The target is dihydroneopterin aldolase, an enzyme of folate biosynthesis: MSLDRIILRGMQFYGFHGVNPEERRLGQPFIVDLEAELDLATAGESDRLQDTVSYTHLYRVVKTVVEGEPRNLLENAASAIARGVFDQHPAVQAVRVRVQKPRPPIRGSVVEAAEVDIYRTRDDWRQFGSTVVTS

The starting binder is an antibody Fv: VH: QVQLQQSGPRLVRPSQTLSLTCAISGDSISKRRVEWSWIRQSPSRGLEWLGRTFYSWIWINDYAVSVKSRITVNPDTSRNQFTLQLNSVTPEDTALYYCARTYFSEDDSLDEYWGQGTLVTVSS VL: QSALTQPASVSGSPGQSITISCTGTSSLMRSEYYLTWYQQHPDKAPKVLLYYANKRASGVSSRFSGSKSGNTASLTISGLQAEDQADYHCSSAEGSKGLVFGGGTKLTVL

Backbone model:
């Protein structure tokens, strides 16, 4: 059975993620795509907001991470977005997160962008949560 | 060869707005990898960073929390200069004010140059 | 009451080594990329000595070195000379939230 999706594409932010001094000091733009997988059949029948997941609330999860504490790796930022979605939106069963640097600091490169693309299910998230030591 | 020329009044009355200008020669205010800053120094508080402006994909302005409600730093690309406006000044804003240029090179080296400073007195 | 604490004064004799400390909170001291040391002679603007905690600015003598351990950064001046007599300031930041300076340290060369 395939799940329905709520998709936010091309969300643009200014952030300070990266390991290079320029990235940390001056920052750069980031582009984020989010796909939240869930069952939309109930909201499709009821026409009630409480039966779906607000794309405004999903946007806020992404914004909070990307405009928050600077992170070293895009992988970490993407994982934090996925965690925020699962923590705040119980109906979401899986999420795909793409985090892109449209002008990556690769000397001499002609690369249009550097991107991390992750996919996480709620079961994957529970597995990480149960094995994390908080000491 | 980059030079920073500071100008502005040296005496300001309490409750008025302090306005200073830093004119840039030998470089562009829109140069990538450069930030333009205002810093002040007083005997009682030492060095205090006030804020910065810079162009990196977009124009960014950042301000110190202590003055954030009263400060504006504006780039002026047509005159190749940047300004400091500090509203509602008190005698505690009496200080030697500096502008500064910090360049972050592609090999991660840093080059920073400060103006000579402008002593501003706030008194009635 | 700077968030970065430096000793008010330090003294040394020509040829000695001295160390100036700069201590802050864990969040303020987390990133090396903001950690900067300045030298300021009387009636002059500060000038960068070290940036990124331990990188020397162009033209700065190898007698100046820096380190960071935990929440404390250190500036070490070896082979002390008369012209090293100045005020020394550290600075850092919490991410992109603006810069904080230490209270400064007056170095006297006796």
């Amino acid at each position: 059975m395939s799940l329905d999706r709520i998709i936010l594409r091309g969300m643009q932010f200014y952030g300070f993620h990266g390991v290079n001094p320029e990235e940390r000091r001056l920052g750069q733009p980031f582009i984020v795509d989010l796909e939240a997988e869930l069952d939309l059949a109930t909201a499709g029948e009821s026409d009630r907001l409480q039966d779906t997941v607000s794309y405004t609330h999903l946007y806020r999860v992404v914004k909070t991470v990307v405009e928050g504490e600077p992170r070293n790796l895009l992988e970490n930022a993407a994982s934090a977005i996925a965690r925020g979605v699962f923590d705040q939106h119980p109906a979401v069963q899986a999420v795909r997160v793409r985090v892109q640097k449209p002008r990556p600091p690769i000397r001499g490169s002609v690369v249009e962008a550097a991107e991390v693309d992750i996919y996480r299910t709620r079961d994957d998230w529970r597995q990480f949560g149960s094995t994390v030591v908080t000491s | 060869q980059v030079q920073l020329q500071q100008s502005g009044p040296r005496l300001v009355r309490p409750s008025q707005t302090l306005s200073l200008t830093c004119a840039i020669s030998g470089d562009s205010i829109s140069k990538r990898r450069v930030e333009w800053s205002w810093i002040r120094q007083s005997p009682s508080r030492g060095l205090e960073w006030l804020g910065r402006t810079f162009y990196s994909w977009i124009w960014i302005n950042d301000y110190a929390v202590s003055v954030k409600s009263r400060i504006t730093v504006n780039p002026d690309t047509s005159r190749n200069q940047f300004t400091l406006q500090l509203n509602s000044v008190t005698p505690e804003d009496t200080a030697l004010y500096y502008c500064a240029r910090t360049y972050f090179s592609e090999d991660d080296s840093l080059d920073e140059y400060w103006g000579q400073g402008t002593l501003v007195t706030v008194s009635s | 009451q700077s968030a970065l604490t430096q000793p008010a004064s330090v003294s040394g004799s020509p040829g000695q080594s001295i160390t100036i400390s700069c201590t802050g909170t864990s969040s303020l001291m987390r990133s090396e990329y903001y950690l900067t040391w300045y030298q300021q002679h009387p009636d002059k603007a500060p000038k960068v000595l070290l940036y990124y905690a331990n990188k020397r600015a162009s033209g700065v003598s190898s007698r100046f070195s820096g380190s960071k351990s935990g929440n404390t950064a250190s500036l070490t001046i070896s082979g002390l000379q008369a012209e090293d007599q100045a005020d020394y300031h550290c600075s850092s930041a919490e991410g992109s939230k603006g810069l904080v300076f230490g209270g400064g340290t007056k170095l006297t060369v006796l």

The site centers on target residues Tyr14 to Leu26, where hydrophobic side chains (Tyr14, Phe16, Pro21, Leu26) mix with the charges of a short helix (Glu22, Arg24, Arg25). Arg103 and the loop around Glu69 also contribute. Binder residues carry H: or L: for heavy or light chain, target residues have no prefix, and numbering is sequential along each chain. All structures and outcomes here are computed, and none has been checked by experiment.

The first candidate makes H:Glu35Asp in CDR-H1, where the glutamate forms a salt bridge with Arg25 and rests against Leu26. It ranks far lower than the parent sequence, meaning the best design so far, and cannot be placed reliably on the target. Aspartate keeps the charge but is one methylene shorter, so reach may be the problem.

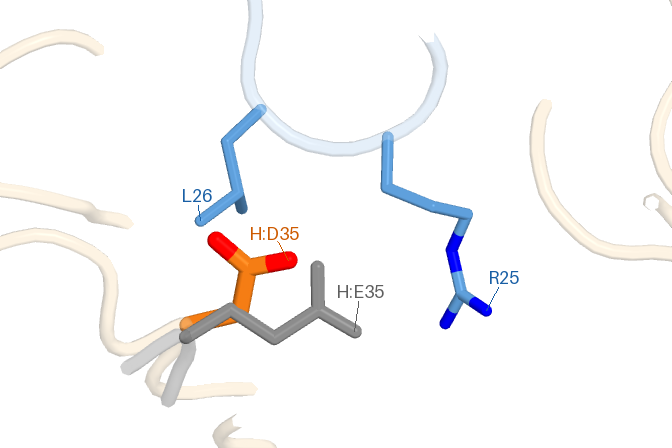
H:Glu35Asp is overlaid on the parent pose near Arg25 and Leu26, with the old side chain gray, the new one orange and target residues blue. Here and below, any dashes link polar atoms that lie close in one sampled model; the text counts only contacts that most of the models share.

In H:Phe54Pro/L:Arg30Lys, the original CDR-H2 phenylalanine lies against Leu26 and the CDR-L1 arginine pairs with Glu69. This candidate is predicted to bind worse, and its position is uncertain. Proline removes an aromatic face and constrains the backbone, while lysine offers fewer hydrogen bonds than arginine. Either could be responsible.

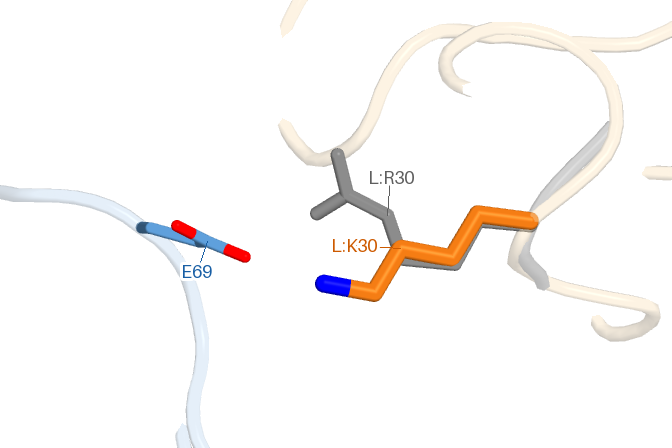
L:Arg30Lys is overlaid on the parent pose beside Glu69.

H:Ser56Arg/H:Trp57Leu changes neighbors in CDR-H2: the serine hydrogen-bonds to Tyr14, and the tryptophan covers Pro29 and Arg103. The pair underperforms badly in silico, with no dependable binding geometry. Plausibly leucine cannot replace the broad indole, or the added positive charge sits poorly near Arg103.

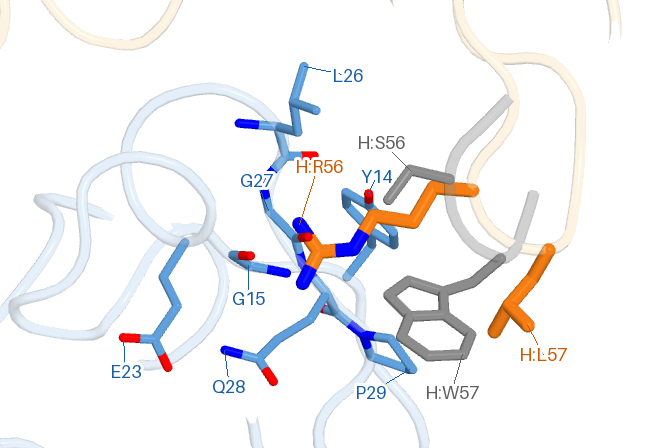
H:Ser56Arg/H:Trp57Leu is overlaid on the parent pose near Tyr14, Leu26 and Pro29.

Next comes H:Val34Ala/L:Tyr34Gly. The valine only grazes Leu26, and the tyrosine brushes Arg24 and Arg25. The candidate ranks lower and has no clear placement. Such light contacts explain little, but either side chain may help support its own loop.

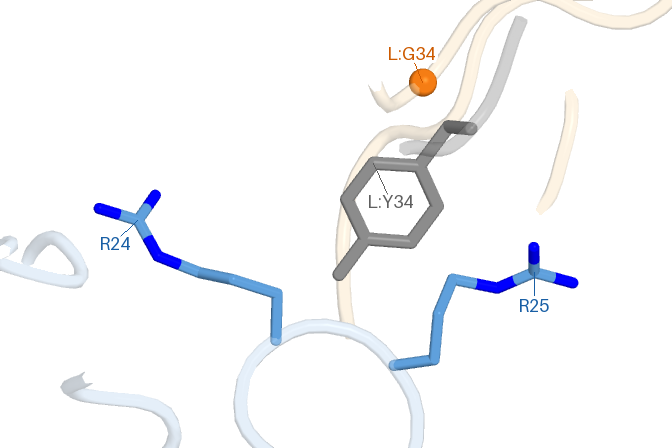
L:Tyr34Gly is overlaid on the parent pose beside Arg24 and Arg25.

H:Phe54Ile/L:Ser96Val puts branched aliphatic residues where the phenylalanine meets Leu26 and the CDR-L3 serine meets Phe16. Predicted binding is much worse, and no trustworthy complex emerges. Hydrophobicity alone may be insufficient at H:54, though the valine could also be at fault.

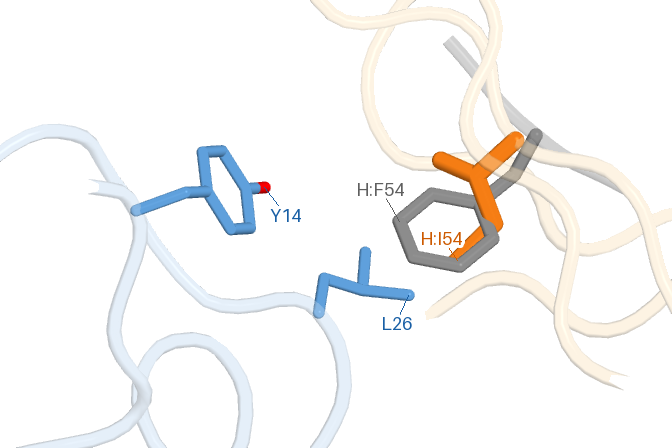
H:Phe54Ile is overlaid on the parent pose beside Tyr14 and Leu26.

H:Asp108Asn alters a CDR-H3 residue that sits against Pro21. It outperforms the parent sequence in silico and is carried forward. Asparagine keeps the same contact with nearly the same shape, so the likely gain is that a neutral amide costs less to bury against proline than a carboxylate.

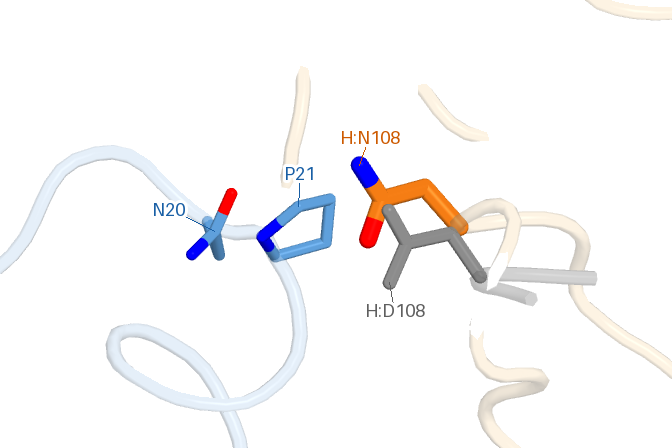
H:Asp108Asn is shown with Asn20 and Pro21.

H:Ser56Tyr/H:Phe104Trp enlarges the serine, now only skimming Tyr14, and a CDR-H3 phenylalanine nestled against Glu22, Arg25 and Leu26. The combination is predicted to be very harmful. Its pose is too uncertain for reading contacts, but crowding at either position is a reasonable guess.

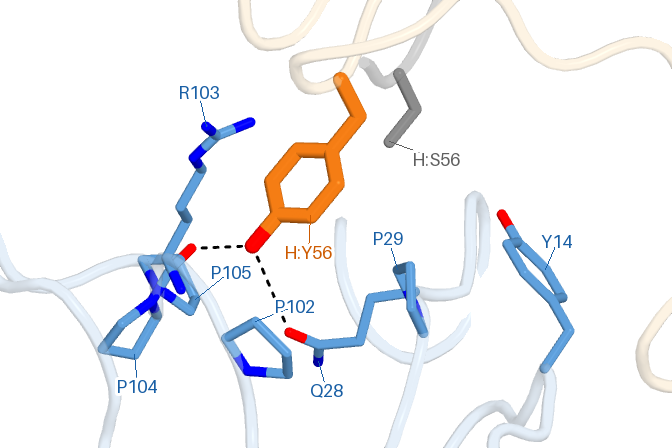
H:Ser56Tyr is shown with target residues including Tyr14, Pro29 and Arg103.

L:Ser31Asn replaces a CDR-L1 serine in glancing contact with Arg24. The ranking is essentially unchanged, so the parent sequence stays. Asparagine touches Arg24 just as lightly, and a new contact between L:Tyr33 and Arg25 brings no evident benefit.

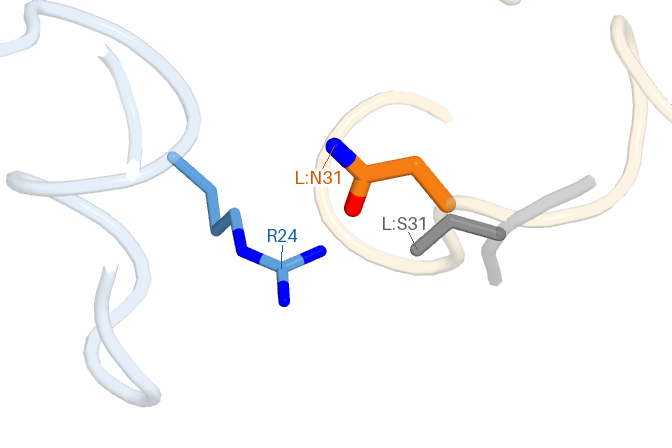
L:Ser31Asn is shown with Arg24.

H:Arg52Val/L:Tyr52Ile replaces a CDR-H2 arginine that hydrogen-bonds to the Arg25 backbone and a CDR-L2 tyrosine that leans on Pro21. It ranks far lower, without a settled pose. Valine lacks arginine's reach and polarity, and isoleucine lacks the aromatic face that suits proline, so both losses may count.

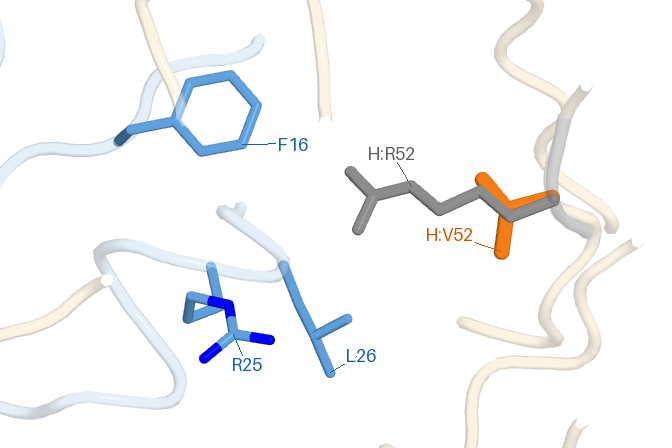
H:Arg52Val is overlaid on the parent pose near Phe16, Arg25 and Leu26.

H:Phe54Arg exchanges the ring against Leu26 for a flexible, charged side chain. This candidate is predicted to bind much worse, and its orientation on the target is unresolved. With only one substitution involved, the likely reading is that the patch formed by Tyr14, Phe16 and Leu26 prefers a ring to a buried charge.

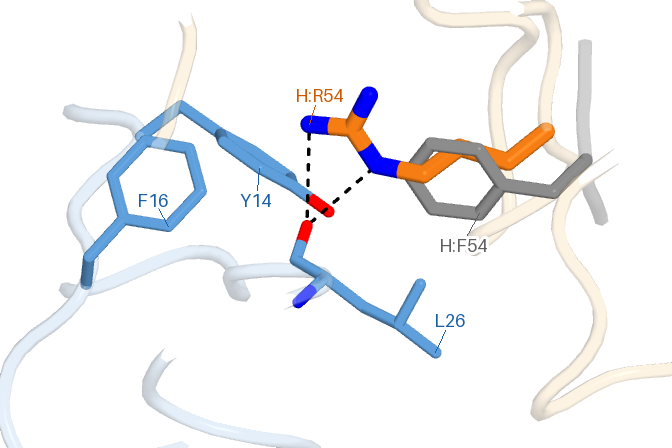
H:Phe54Arg is shown with Tyr14, Phe16 and Leu26.

L:Ser31Asn/L:Glu94Leu changes the serine bordering Arg24 along with a CDR-L3 glutamate that has no persistent target contact. It ranks higher, and both substitutions enter the parent sequence. L:Asn31 still only brushes Arg24, and L:Leu94 finds no steady partner. Since L:Ser31Asn alone made no difference, the gain points to L:Glu94Leu, by itself or in combination. The contacts do not show why.

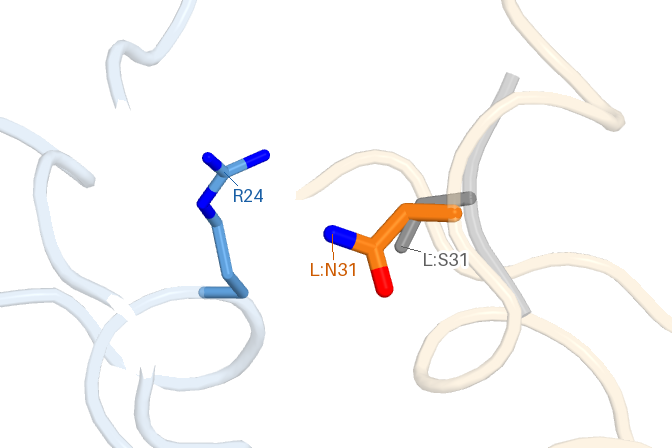
L:Ser31Asn is shown beside Arg24.

H:Tyr103Glu concerns a CDR-H3 tyrosine that makes no lasting contact with the target. The substitution is predicted to be harmful. Glutamate does not engage the target either, so the effect is probably indirect, perhaps through lost support for the loop carrying H:Phe104.

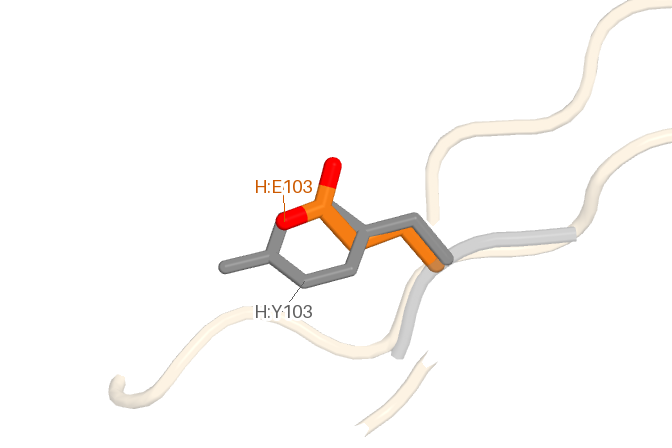
H:Tyr103Glu is shown with no target residue close enough to draw.

H:Arg52Trp changes only the arginine bonded to the Arg25 backbone. It underperforms by a wide margin in silico. Tryptophan makes scant contact with Arg25, and H:Phe104 loses Glu22. Contacts gained elsewhere do not compensate: H:Glu35 regains a salt bridge to Arg25 that had lapsed, H:Ser56 bonds to the Gly27 backbone, and L:Tyr34 settles against Arg24. A rigid ring probably fits poorly where the slender, polar arginine sat.

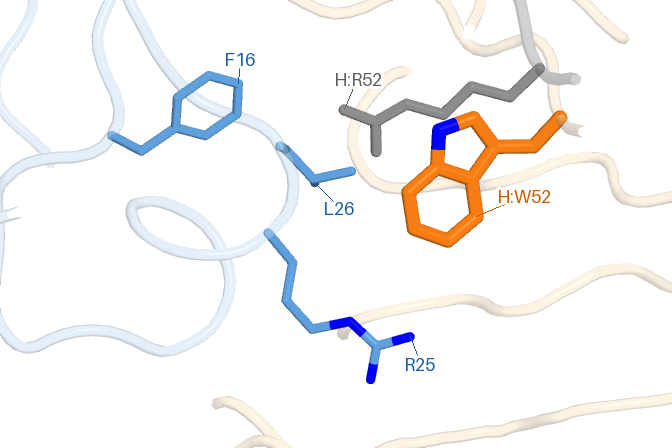
H:Arg52Trp is shown with Phe16, Arg25 and Leu26.

H:Arg52Tyr/H:Ser56Met replaces the same arginine and the serine at the edge of Tyr14. This pair ranks far below the parent sequence. Tyrosine just reaches Phe16, while methionine lies on Leu26. H:Arg33 also gains Leu26, H:Ile58 gains Tyr14, and H:Glu35 trades Leu26 for the Arg25 salt bridge. Meanwhile H:Phe104 loses Glu22, and L:Tyr33 loses a hydrogen bond to the Val19 backbone. Removing the arginine is the likeliest cause, although methionine may contribute.

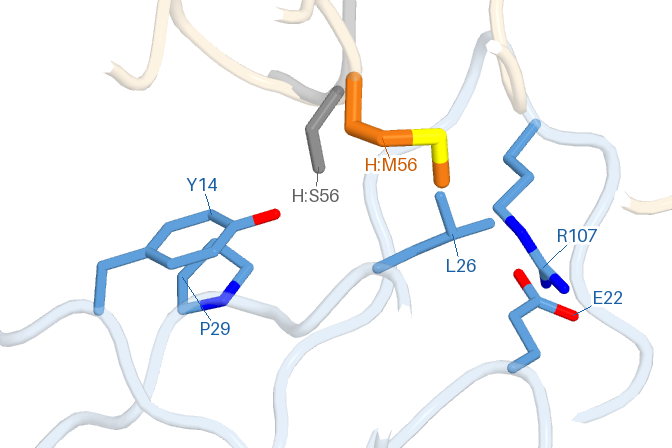
H:Ser56Met is shown with target residues including Tyr14, Leu26 and Pro29.

In H:Phe54Trp/L:Tyr34Asp, the original phenylalanine rests on Leu26 and the tyrosine lightly touches Arg24, Arg25 and Pro70. The candidate is predicted to bind better, and both substitutions are kept. Tryptophan spans Tyr14, Phe16 and Leu26, and aspartate forms a salt bridge with Arg24. Around them, L:Arg30 gains Arg71 and a hydrogen bond to the Pro70 backbone, H:Arg33 shifts its packing from Glu22 to Leu26, and H:Glu35 leaves Leu26.

Wider aromatic coverage and the new charge pair are both plausible causes, and neither was tried alone. H:Arg52 also loses its bond to Arg25 here, so that bond may not be the whole reason the arginine resists replacement.

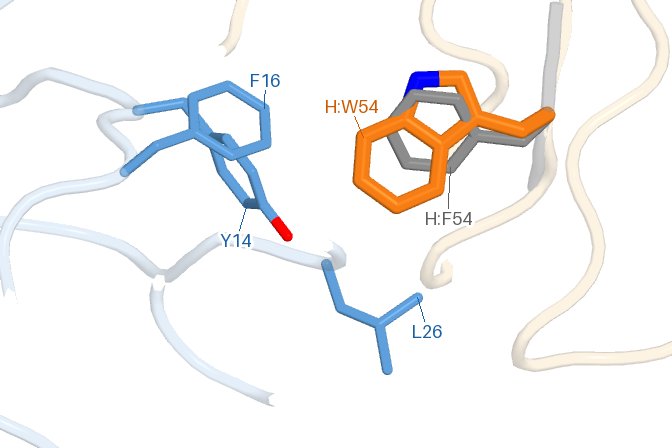
H:Phe54Trp is shown with Tyr14, Phe16 and Leu26, with the earlier binder overlaid on the new pose.

The best design overall carries H:Phe54Trp/H:Asp108Asn/L:Ser31Asn/L:Tyr34Asp/L:Glu94Leu. It ranks far higher than the start, though confidence in its predicted interface is only moderate.

Its sequence is: VH: QVQLQQSGPRLVRPSQTLSLTCAISGDSISKRRVEWSWIRQSPSRGLEWLGRTWYSWIWINDYAVSVKSRITVNPDTSRNQFTLQLNSVTPEDTALYYCARTYFSEDNSLDEYWGQGTLVTVSS VL: QSALTQPASVSGSPGQSITISCTGTSSLMRNEYDLTWYQQHPDKAPKVLLYYANKRASGVSSRFSGSKSGNTASLTISGLQAEDQADYHCSSALGSKGLVFGGGTKLTVL

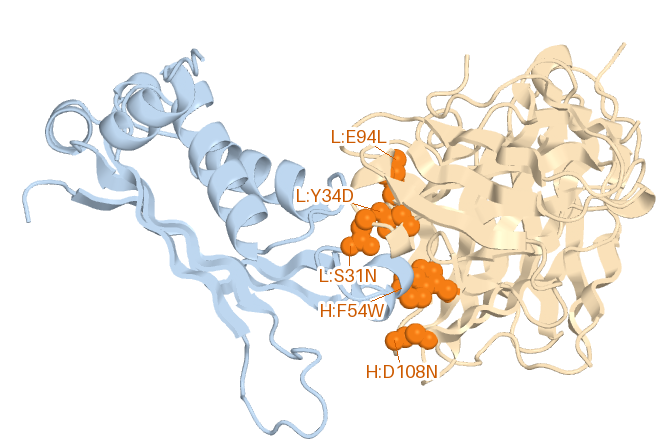
The final complex is shown with the target pale blue, the binder pale orange and the substituted side chains as orange spheres.

For this target, the predictions favor aromatic side chains on the hydrophobic surfaces: a large ring at H:54 across Tyr14, Phe16 and Leu26, H:Phe104 against Arg25 and Leu26, and L:Tyr33 and L:Tyr52 around Pro21. H:Trp57 on Arg103 and H:Ile60 on Tyr14 extend that coverage, and a neutral amide at H:108 suits Pro21 better than an acid.

The favored polar contacts pair H:Arg33 with Glu22 and L:Asp34 with Arg24. In the final model, L:Arg30 lies along Pro70 to Asn72, and L:Asn31 hydrogen-bonds to Asn72 and the Val19 backbone.

The predictions argue against shortening H:Glu35, replacing H:Arg52, putting an acid at H:103 or giving up the aromatic ring at H:54. Larger residues at H:56 also look risky, although they were only tried alongside other substitutions.